# Mutations in a minibinder against a gammaproteobacterial ATPase

The target is an ATPase from Gammaproteobacteria, possibly a single domain of it.

Target sequence: MQIETLRDVLHWTREFHLQMANCLQNSVDENESERAKLLLKYLEEHEQKLVNVLAGFEKDTSESVLNTWCYDYLDKTPIERLQQCEVPFSQLKSTDIIPEIIKLHQQVIDLYNNLKSRAELPSTKELLTQLADLEQHKIMAMVQSANRLEDL

Starting minibinder sequence: NPPLNSYTAMLERYDEIVANGEAAGRFAGMSDDELQAKLDALTDEIVEALGDNDMQKLRVKNMRRAFQLLDTPEEIEALVLLFEEVLEQAIAAQ

Backbone model:
């Protein structure tokens, strides 16, 4: 699969987070740890809402920015792995779930930063900065929430 | 760094407000629904004040969207305070 526009990047990212949410949701009932179940439900809710946030970013972005040429390749393999739920959330305790979530979000951050380093237009760099900041700030919130669950 | 200068600056100011407790007590007596309505009204006022500055309008709209997932009342109040500061900056730049 080849990515050609910033719109294609946003669609890929939304699908990635949607499949994260699906994998988390499908793992809750099979996990034997009540603390891990609470964390999985929390994470699933936030991943689904992030899909909606990204749709909103797209809706308010001009067509000229959305049609900006991105000449990087965007492999669908990470989405396919999530569709098959290859991360074994049903078998992880809460302290092992967060590192996996961070790794997944970091893939998205790395994608945005790579595209930003190659982008020529200031408006494209601006949106990619906002997208990377959104993902990084979400990681911070999820870590803080996981720490609160451990203290309960 | 003034919050409208970049999306990152808005996030940094938000985090500072939360860390310092700067919004504490400022919105006493307002429910979460009332605070959310205030955020939406502030967003509209800021966008109006920004005129034809599409880049800054996008920053504000996307910041509002990013915080639809607020976990605590303190976070809602912090975002309201941030947006009051952003409105002041937008008006001053006219």

Every structure and outcome here comes from computational prediction, and none reflects a measured affinity.

1. The starting design is the first incumbent, the best design so far against which a mutant is judged. Its L58, in helix 3, rests against target D60. What follows from changing L to Q at position 58? The mutation is computed to be unfavorable. Glutamine only grazes target D60, T61 and Q130, and binder R65 loses its contact with target F57. Leucine's compact, nonpolar side chain probably sits against this surface better than a flexible amide does. L58 stays.

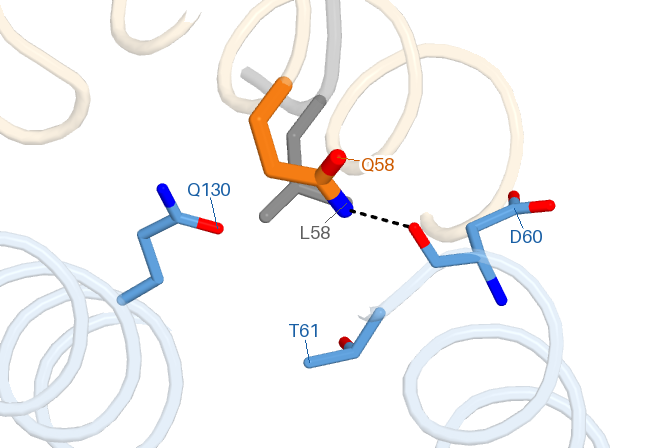
L to Q at position 58 is shown near target D60, T61 and Q130, with the old side chain in gray, the new one in orange and target residues in blue. Dashes in these pictures mark polar contacts in a single prediction; the text goes by what most predictions agree on, which may be fewer bonds.

2. Binder F67, also in helix 3, lies against target H137. How does F to Y at position 67, which adds a hydroxyl to the ring, compare? It is computed to be about neutral. The tyrosine makes no consistent contact with the target, while binder Q68 and L69 both come to rest on target V53. The loss and the gains may offset each other, and the incumbent is kept.

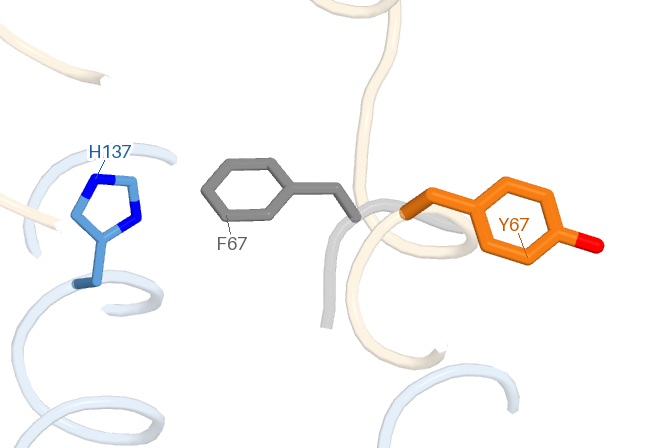
F to Y at position 67 is shown with target H137.

3. In helix 1, binder L11 contacts target D133 and H137. What is the effect of L to K at position 11? This mutant is computed to be strongly unfavorable. Lysine only brushes those residues, despite the opposite charge on D133. The hydrogen bonds from binder T8 to D133 and from binder D15 to H137 disappear, as does the contact of binder M55 with target E126, while binder Y7 now reaches target E126 and T129. Helix 1 seems to shift when it loses a hydrophobic side chain here, so L11 is retained.

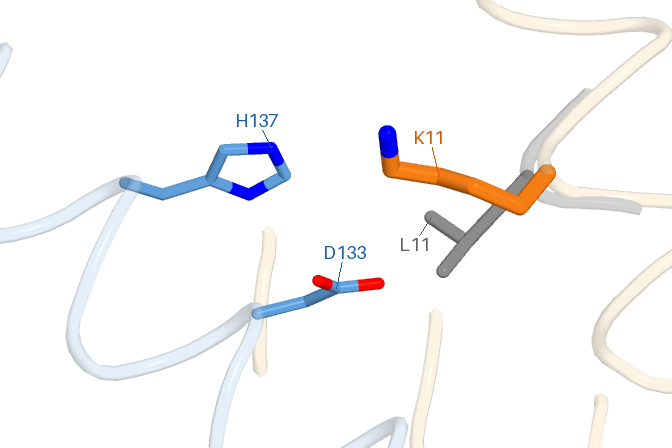
L to K at position 11 is shown with target D133 and H137, the old binder overlaid on the new pose.

4. Binder R65, in helix 3, lies across target G56 and F57 and forms a salt bridge with target D60. How does the design fare with R to Y at position 65? The change is computed to be favorable. Tyrosine keeps the contacts with G56 and F57, and both leans on D60 and hydrogen-bonds to it. Binder Q68 gains target V53 and binder L69 gains target L50 and V53, although binder F67 leaves target H137. Glycine has no side chain, so G56 probably offers a flat spot for the ring while the hydroxyl serves the aspartate. This mutant becomes the incumbent.

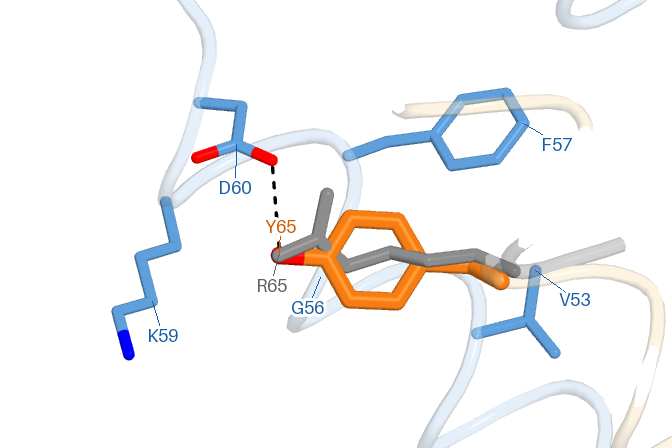
R to Y at position 65 is shown with target V53, G56, F57, K59 and D60.

5. Binder Y65 now touches target G56, F57 and D60, with a hydrogen bond to the last. What happens with Y to L at position 65? The computed result is highly unfavorable. Leucine still meets G56 and F57 but no longer engages D60. Binder Q68 and L69 lose their contacts with the target's L50 and V53 patch, and binder F67 returns to target H137. Hydrophobicity alone appears insufficient, since both arginine and tyrosine can reach D60 with a polar group. Y65 remains.

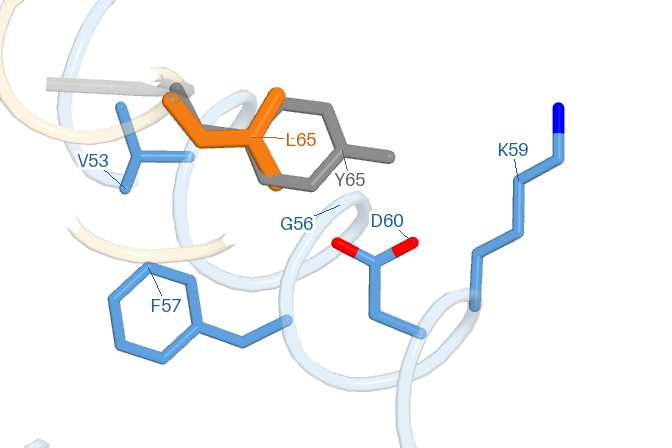
Y to L at position 65 is shown with target V53, G56, F57, K59 and D60.

6. Binder Y14, in helix 1, sits against target H137, and binder Q68, in helix 3, against target V53. What comes of pairing Y to N at position 14 with Q to T at position 68? Together they are computed to be very unfavorable. Neither new residue holds a contact with the target. Binder L69 also parts from target L50 and V53, and binder D71 loses a hydrogen bond to target Y42. Both replacements are shorter and may fail to span the gap, but their effects cannot be separated. Neither is kept.

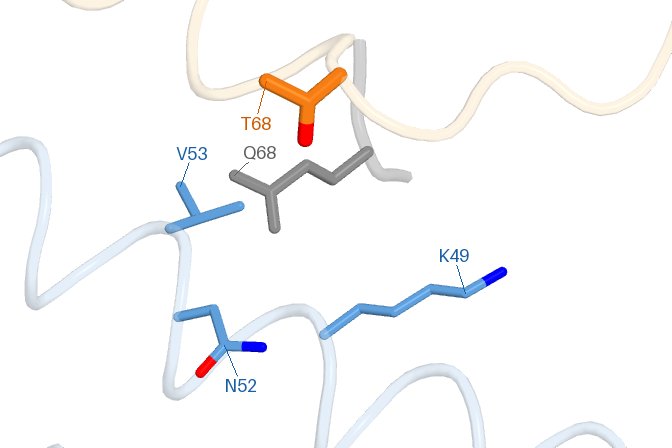
Q to T at position 68 is shown with target K49, N52 and V53.

7. Binder R59, in helix 3, lies along target E126 and forms a salt bridge with it. Where does R to S at position 59 leave the design? The computed outcome is essentially unchanged. Serine hydrogen-bonds to target Q130 instead, and new contacts join binder Y7 to target F57, binder M55 to target S123, and binder L69 to target K138. The salt bridge thus looks replaceable, perhaps because these contacts compensate. The incumbent stands, with R59.

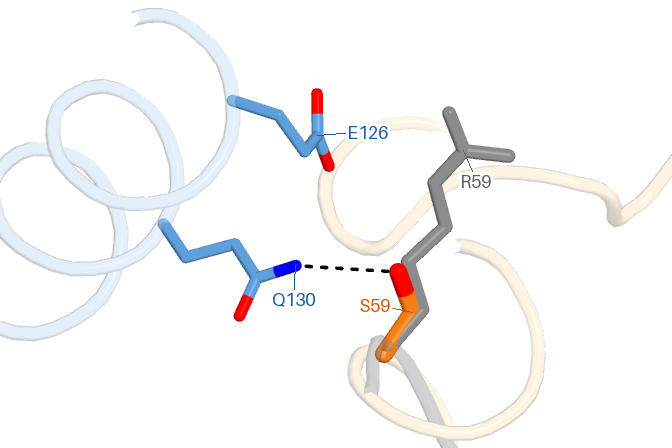
R to S at position 59 is shown with target E126 and Q130.

8. Binder L11 touches target D133 and H137, while binder M55, in helix 3, touches target P122 and E126. How does a mutant with L to Y at position 11 and M to A at position 55 compare? The pair is computed to be favorable. Tyrosine retains D133 and H137 and extends to target L134, and binder T8 adds a backbone hydrogen bond to D133. Alanine keeps only a faint contact with E126. The larger ring plausibly covers more of the target helix, though this mutant alone cannot assign credit. Both mutations enter the incumbent.

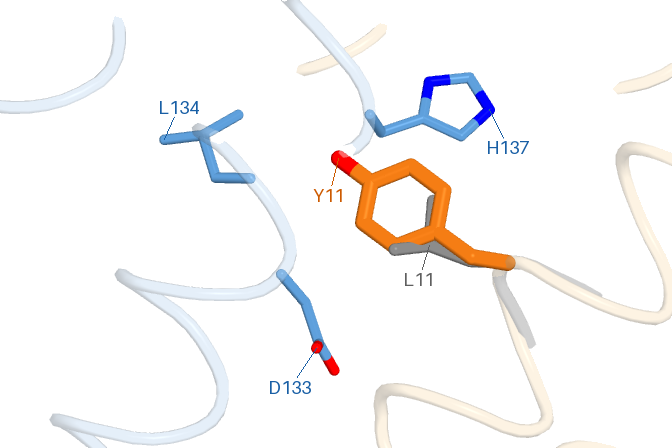
L to Y at position 11 is shown with target D133, L134 and H137.

9. Binder Y11 now spans target D133, L134 and H137, and binder L58 meets target D60 and Q130. What results from Y to E at position 11 together with L to V at position 58? The combination is computed to be sharply unfavorable. The mutant cannot be placed reliably on the target, so its contacts are unknown. Glutamate would bring a negative charge close to D133, and valine has less reach than leucine, so either or both could be responsible. The incumbent carries on.

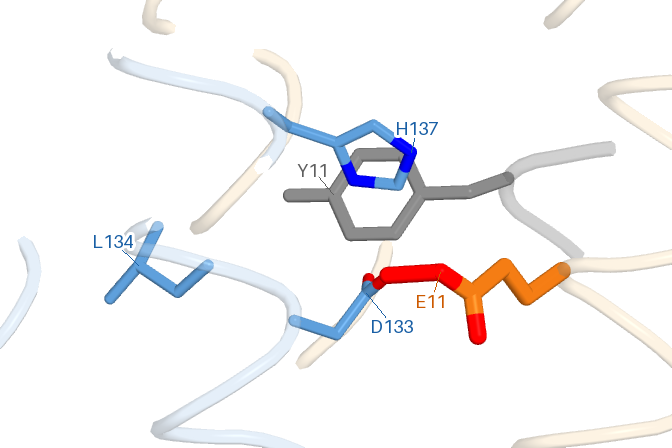
Y to E at position 11 is shown with target D133, L134 and H137.

10. Binder D71, in the loop after helix 3, hydrogen-bonds to target Y42, H46 and S145 and also rests against Y42. What does D to L at position 71 do? A strongly unfavorable effect is computed, and the prediction yields no trustworthy arrangement of the complex. Leucine is similar to aspartate in shape, but its side chain cannot form hydrogen bonds. It would probably leave this polar cluster on the target without a partner. D71 is preserved.

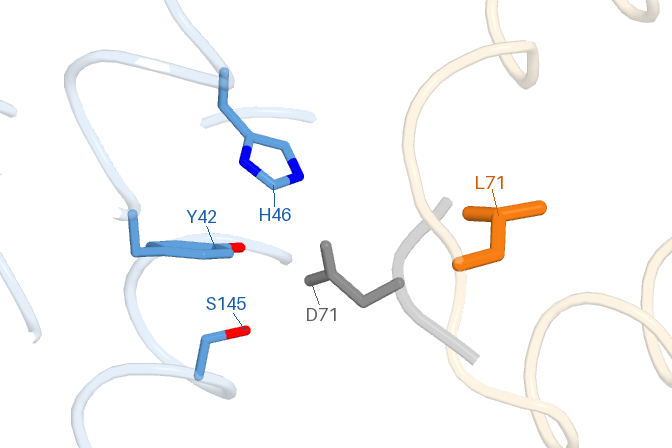
D to L at position 71 is shown with target Y42, H46 and S145.

11. Binder Y14 contacts target H137, and binder R59 makes its salt bridge with target E126. What is the outcome of Y to W at position 14 combined with R to Y at position 59? This mutant is computed to be unfavorable. Tryptophan finds no lasting contact, Y59 touches E126 without a salt bridge, and binder T8 loses its backbone hydrogen bond to target D133. Since serine is tolerated at 59, the missing salt bridge is unlikely to be the whole explanation. A poor fit of either new ring could contribute, and both are discarded.

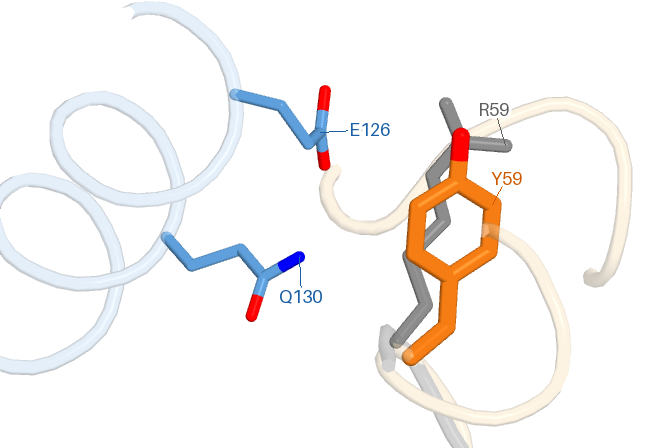
R to Y at position 59 is shown with target E126 and Q130.

12. Binder Y11 lies over target D133, L134 and H137. With A55 left in place, what is the effect of Y to L at position 11? The reversion is computed to be unfavorable. Leucine touches D133 and H137 but not L134, and the backbone hydrogen bond from binder T8 to D133 disappears. This comparison isolates a benefit of tyrosine, probably from its broader surface and the way it seats helix 1. It does not show whether alanine helps at 55. Y11 stays.

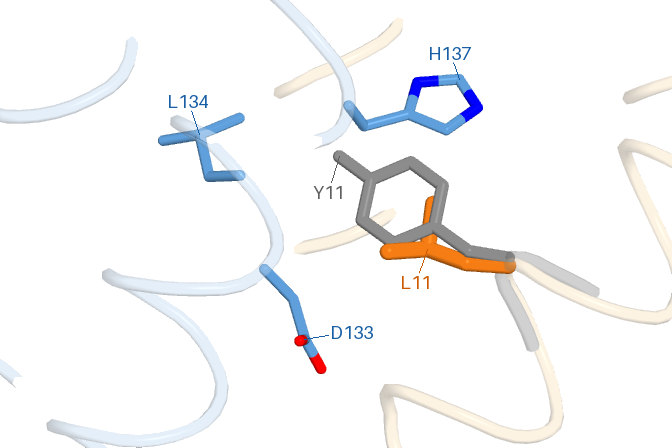
Y to L at position 11 is shown with target D133, L134 and H137.

13. Binder Y14 rests on target H137, whereas binder E75, in helix 4, only skims target R148. How do Y to L at position 14 and E to V at position 75 fare together? They are computed to be markedly unfavorable. Neither replacement stays in touch with the target, and target D133 loses both its contact with binder Y11 and its backbone hydrogen bond with binder T8. Binder L58 gains target L127 and binder L69 gains target L134, evidently without making up the difference. Losing the ring may unsettle helix 1, but losing a negative charge near R148 could also matter. The incumbent is unchanged.

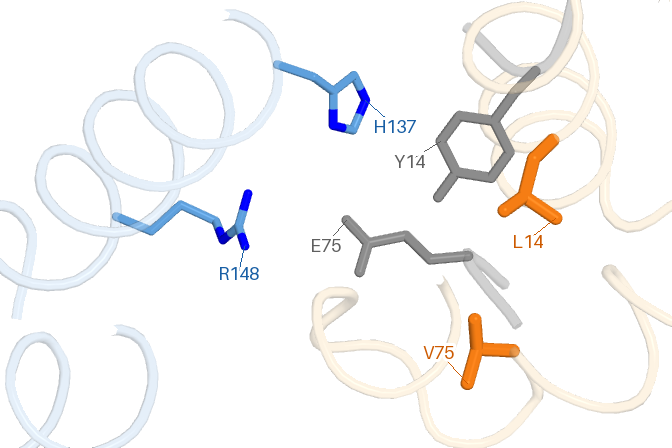
Y to L at position 14 and E to V at position 75 are shown with target H137 and R148.

14. Binder Y7, in helix 1, lies against target Q130 and D133. Binder N62, in helix 3, touches target F57 and hydrogen-bonds to the same Q130. What follows from Y to R at position 7 plus N to M at position 62? The computed effect is severely unfavorable, and no dependable binding geometry emerges. The mutations remove an aromatic surface and a hydrogen-bonding amide from around Q130, which may disturb both binder helices at once. The share of each is unknown, and Y7 and N62 are retained.

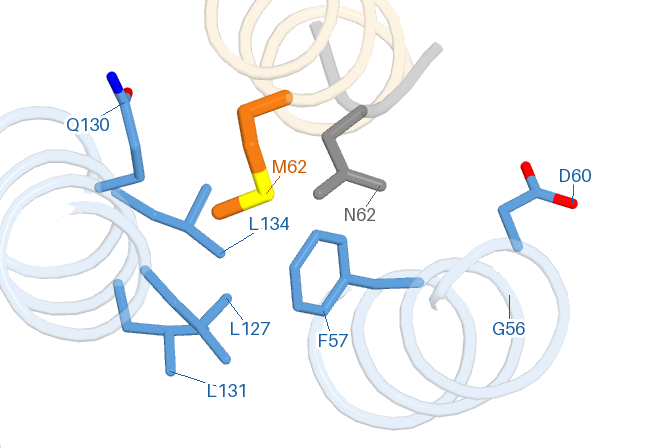
N to M at position 62 is shown with target G56, F57, D60, L127, Q130, L131 and L134.

15. Binder R64, in helix 3, forms a salt bridge with target D60. How does R to H at position 64 compare? The mutation is computed to make little difference. Histidine has no persistent contact with the target, so the salt bridge appears to contribute little, possibly because binder L58 and Y65 already engage D60. The incumbent keeps R64.

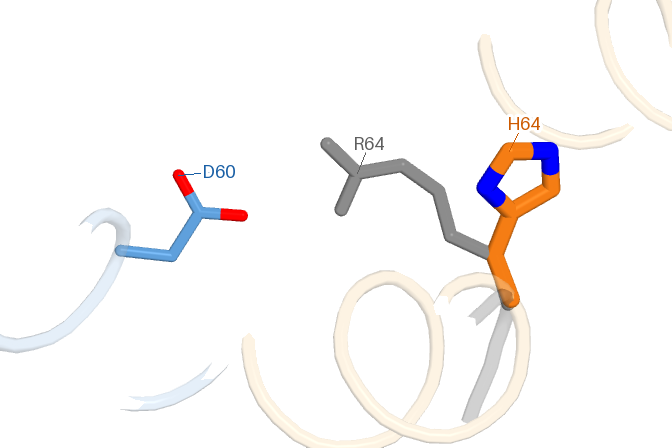
R to H at position 64 is shown with target D60.

16. Binder L58 sits against target D60 and Q130. What happens with L to H at position 58? This change is computed to be strongly unfavorable, leaving the binder's position on the target uncertain. A rigid, polar ring may fit poorly in the space leucine occupies. That reading agrees with the glutamine result and suggests a preference for a nonpolar side chain despite the polar neighbors. L58 is kept.

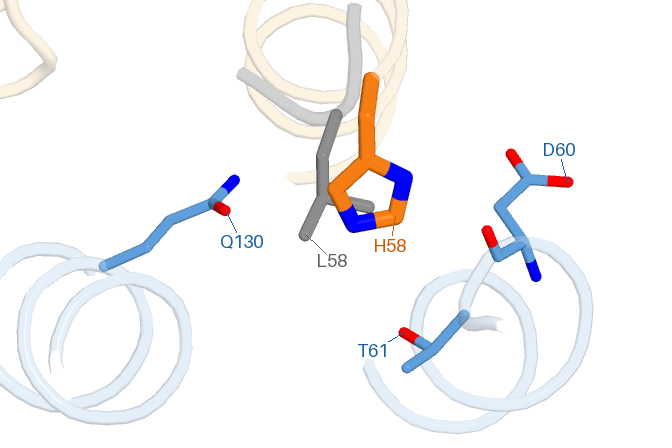
L to H at position 58 is shown with target D60, T61 and Q130.

The best design overall is mutant 8, which carries L to Y at position 11, M to A at position 55 and R to Y at position 65. It is computed to be far more favorable than the starting design, and its interface is predicted with confidence.

Final minibinder sequence: NPPLNSYTAMYERYDEIVANGEAAGRFAGMSDDELQAKLDALTDEIVEALGDNDAQKLRVKNMRYAFQLLDTPEEIEALVLLFEEVLEQAIAAQ

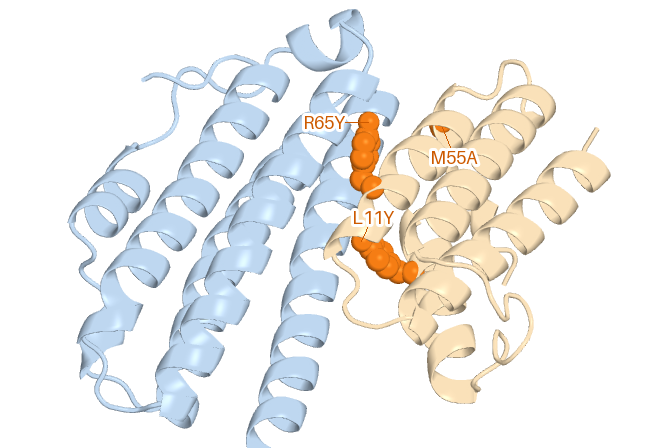
The whole final complex is shown with the target in pale blue, the binder in pale orange and the side chains that differ from the start as orange spheres.

Against this target, the predictions favor a binder that lays tyrosine rings along the target's helices. Binder Y11 covers target D133, L134 and H137, and binder Y65 covers target V53, G56 and F57 while hydrogen-bonding to D60 and the backbone of G56. They also favor a nonpolar leucine at binder position 58 and a hydrogen-bonding aspartate at 71, facing target Y42, H46 and S145.

Binder Y7 and N62 near target Q130, Y14 on target H137 and Q68 on target V53 look worth keeping, although each is replaced only alongside another mutation. Binder T8, D15, K61 and L69 also make contacts but are untested. Binder positions 59, 64 and 67 each tolerate the substitution tried there alone, so the salt bridges to target E126 and D60 appear individually dispensable. The predictions argue against charge at binder position 11, most clearly lysine, against polar side chains at 58, and against leucine where a polar group is wanted at 65 or 71.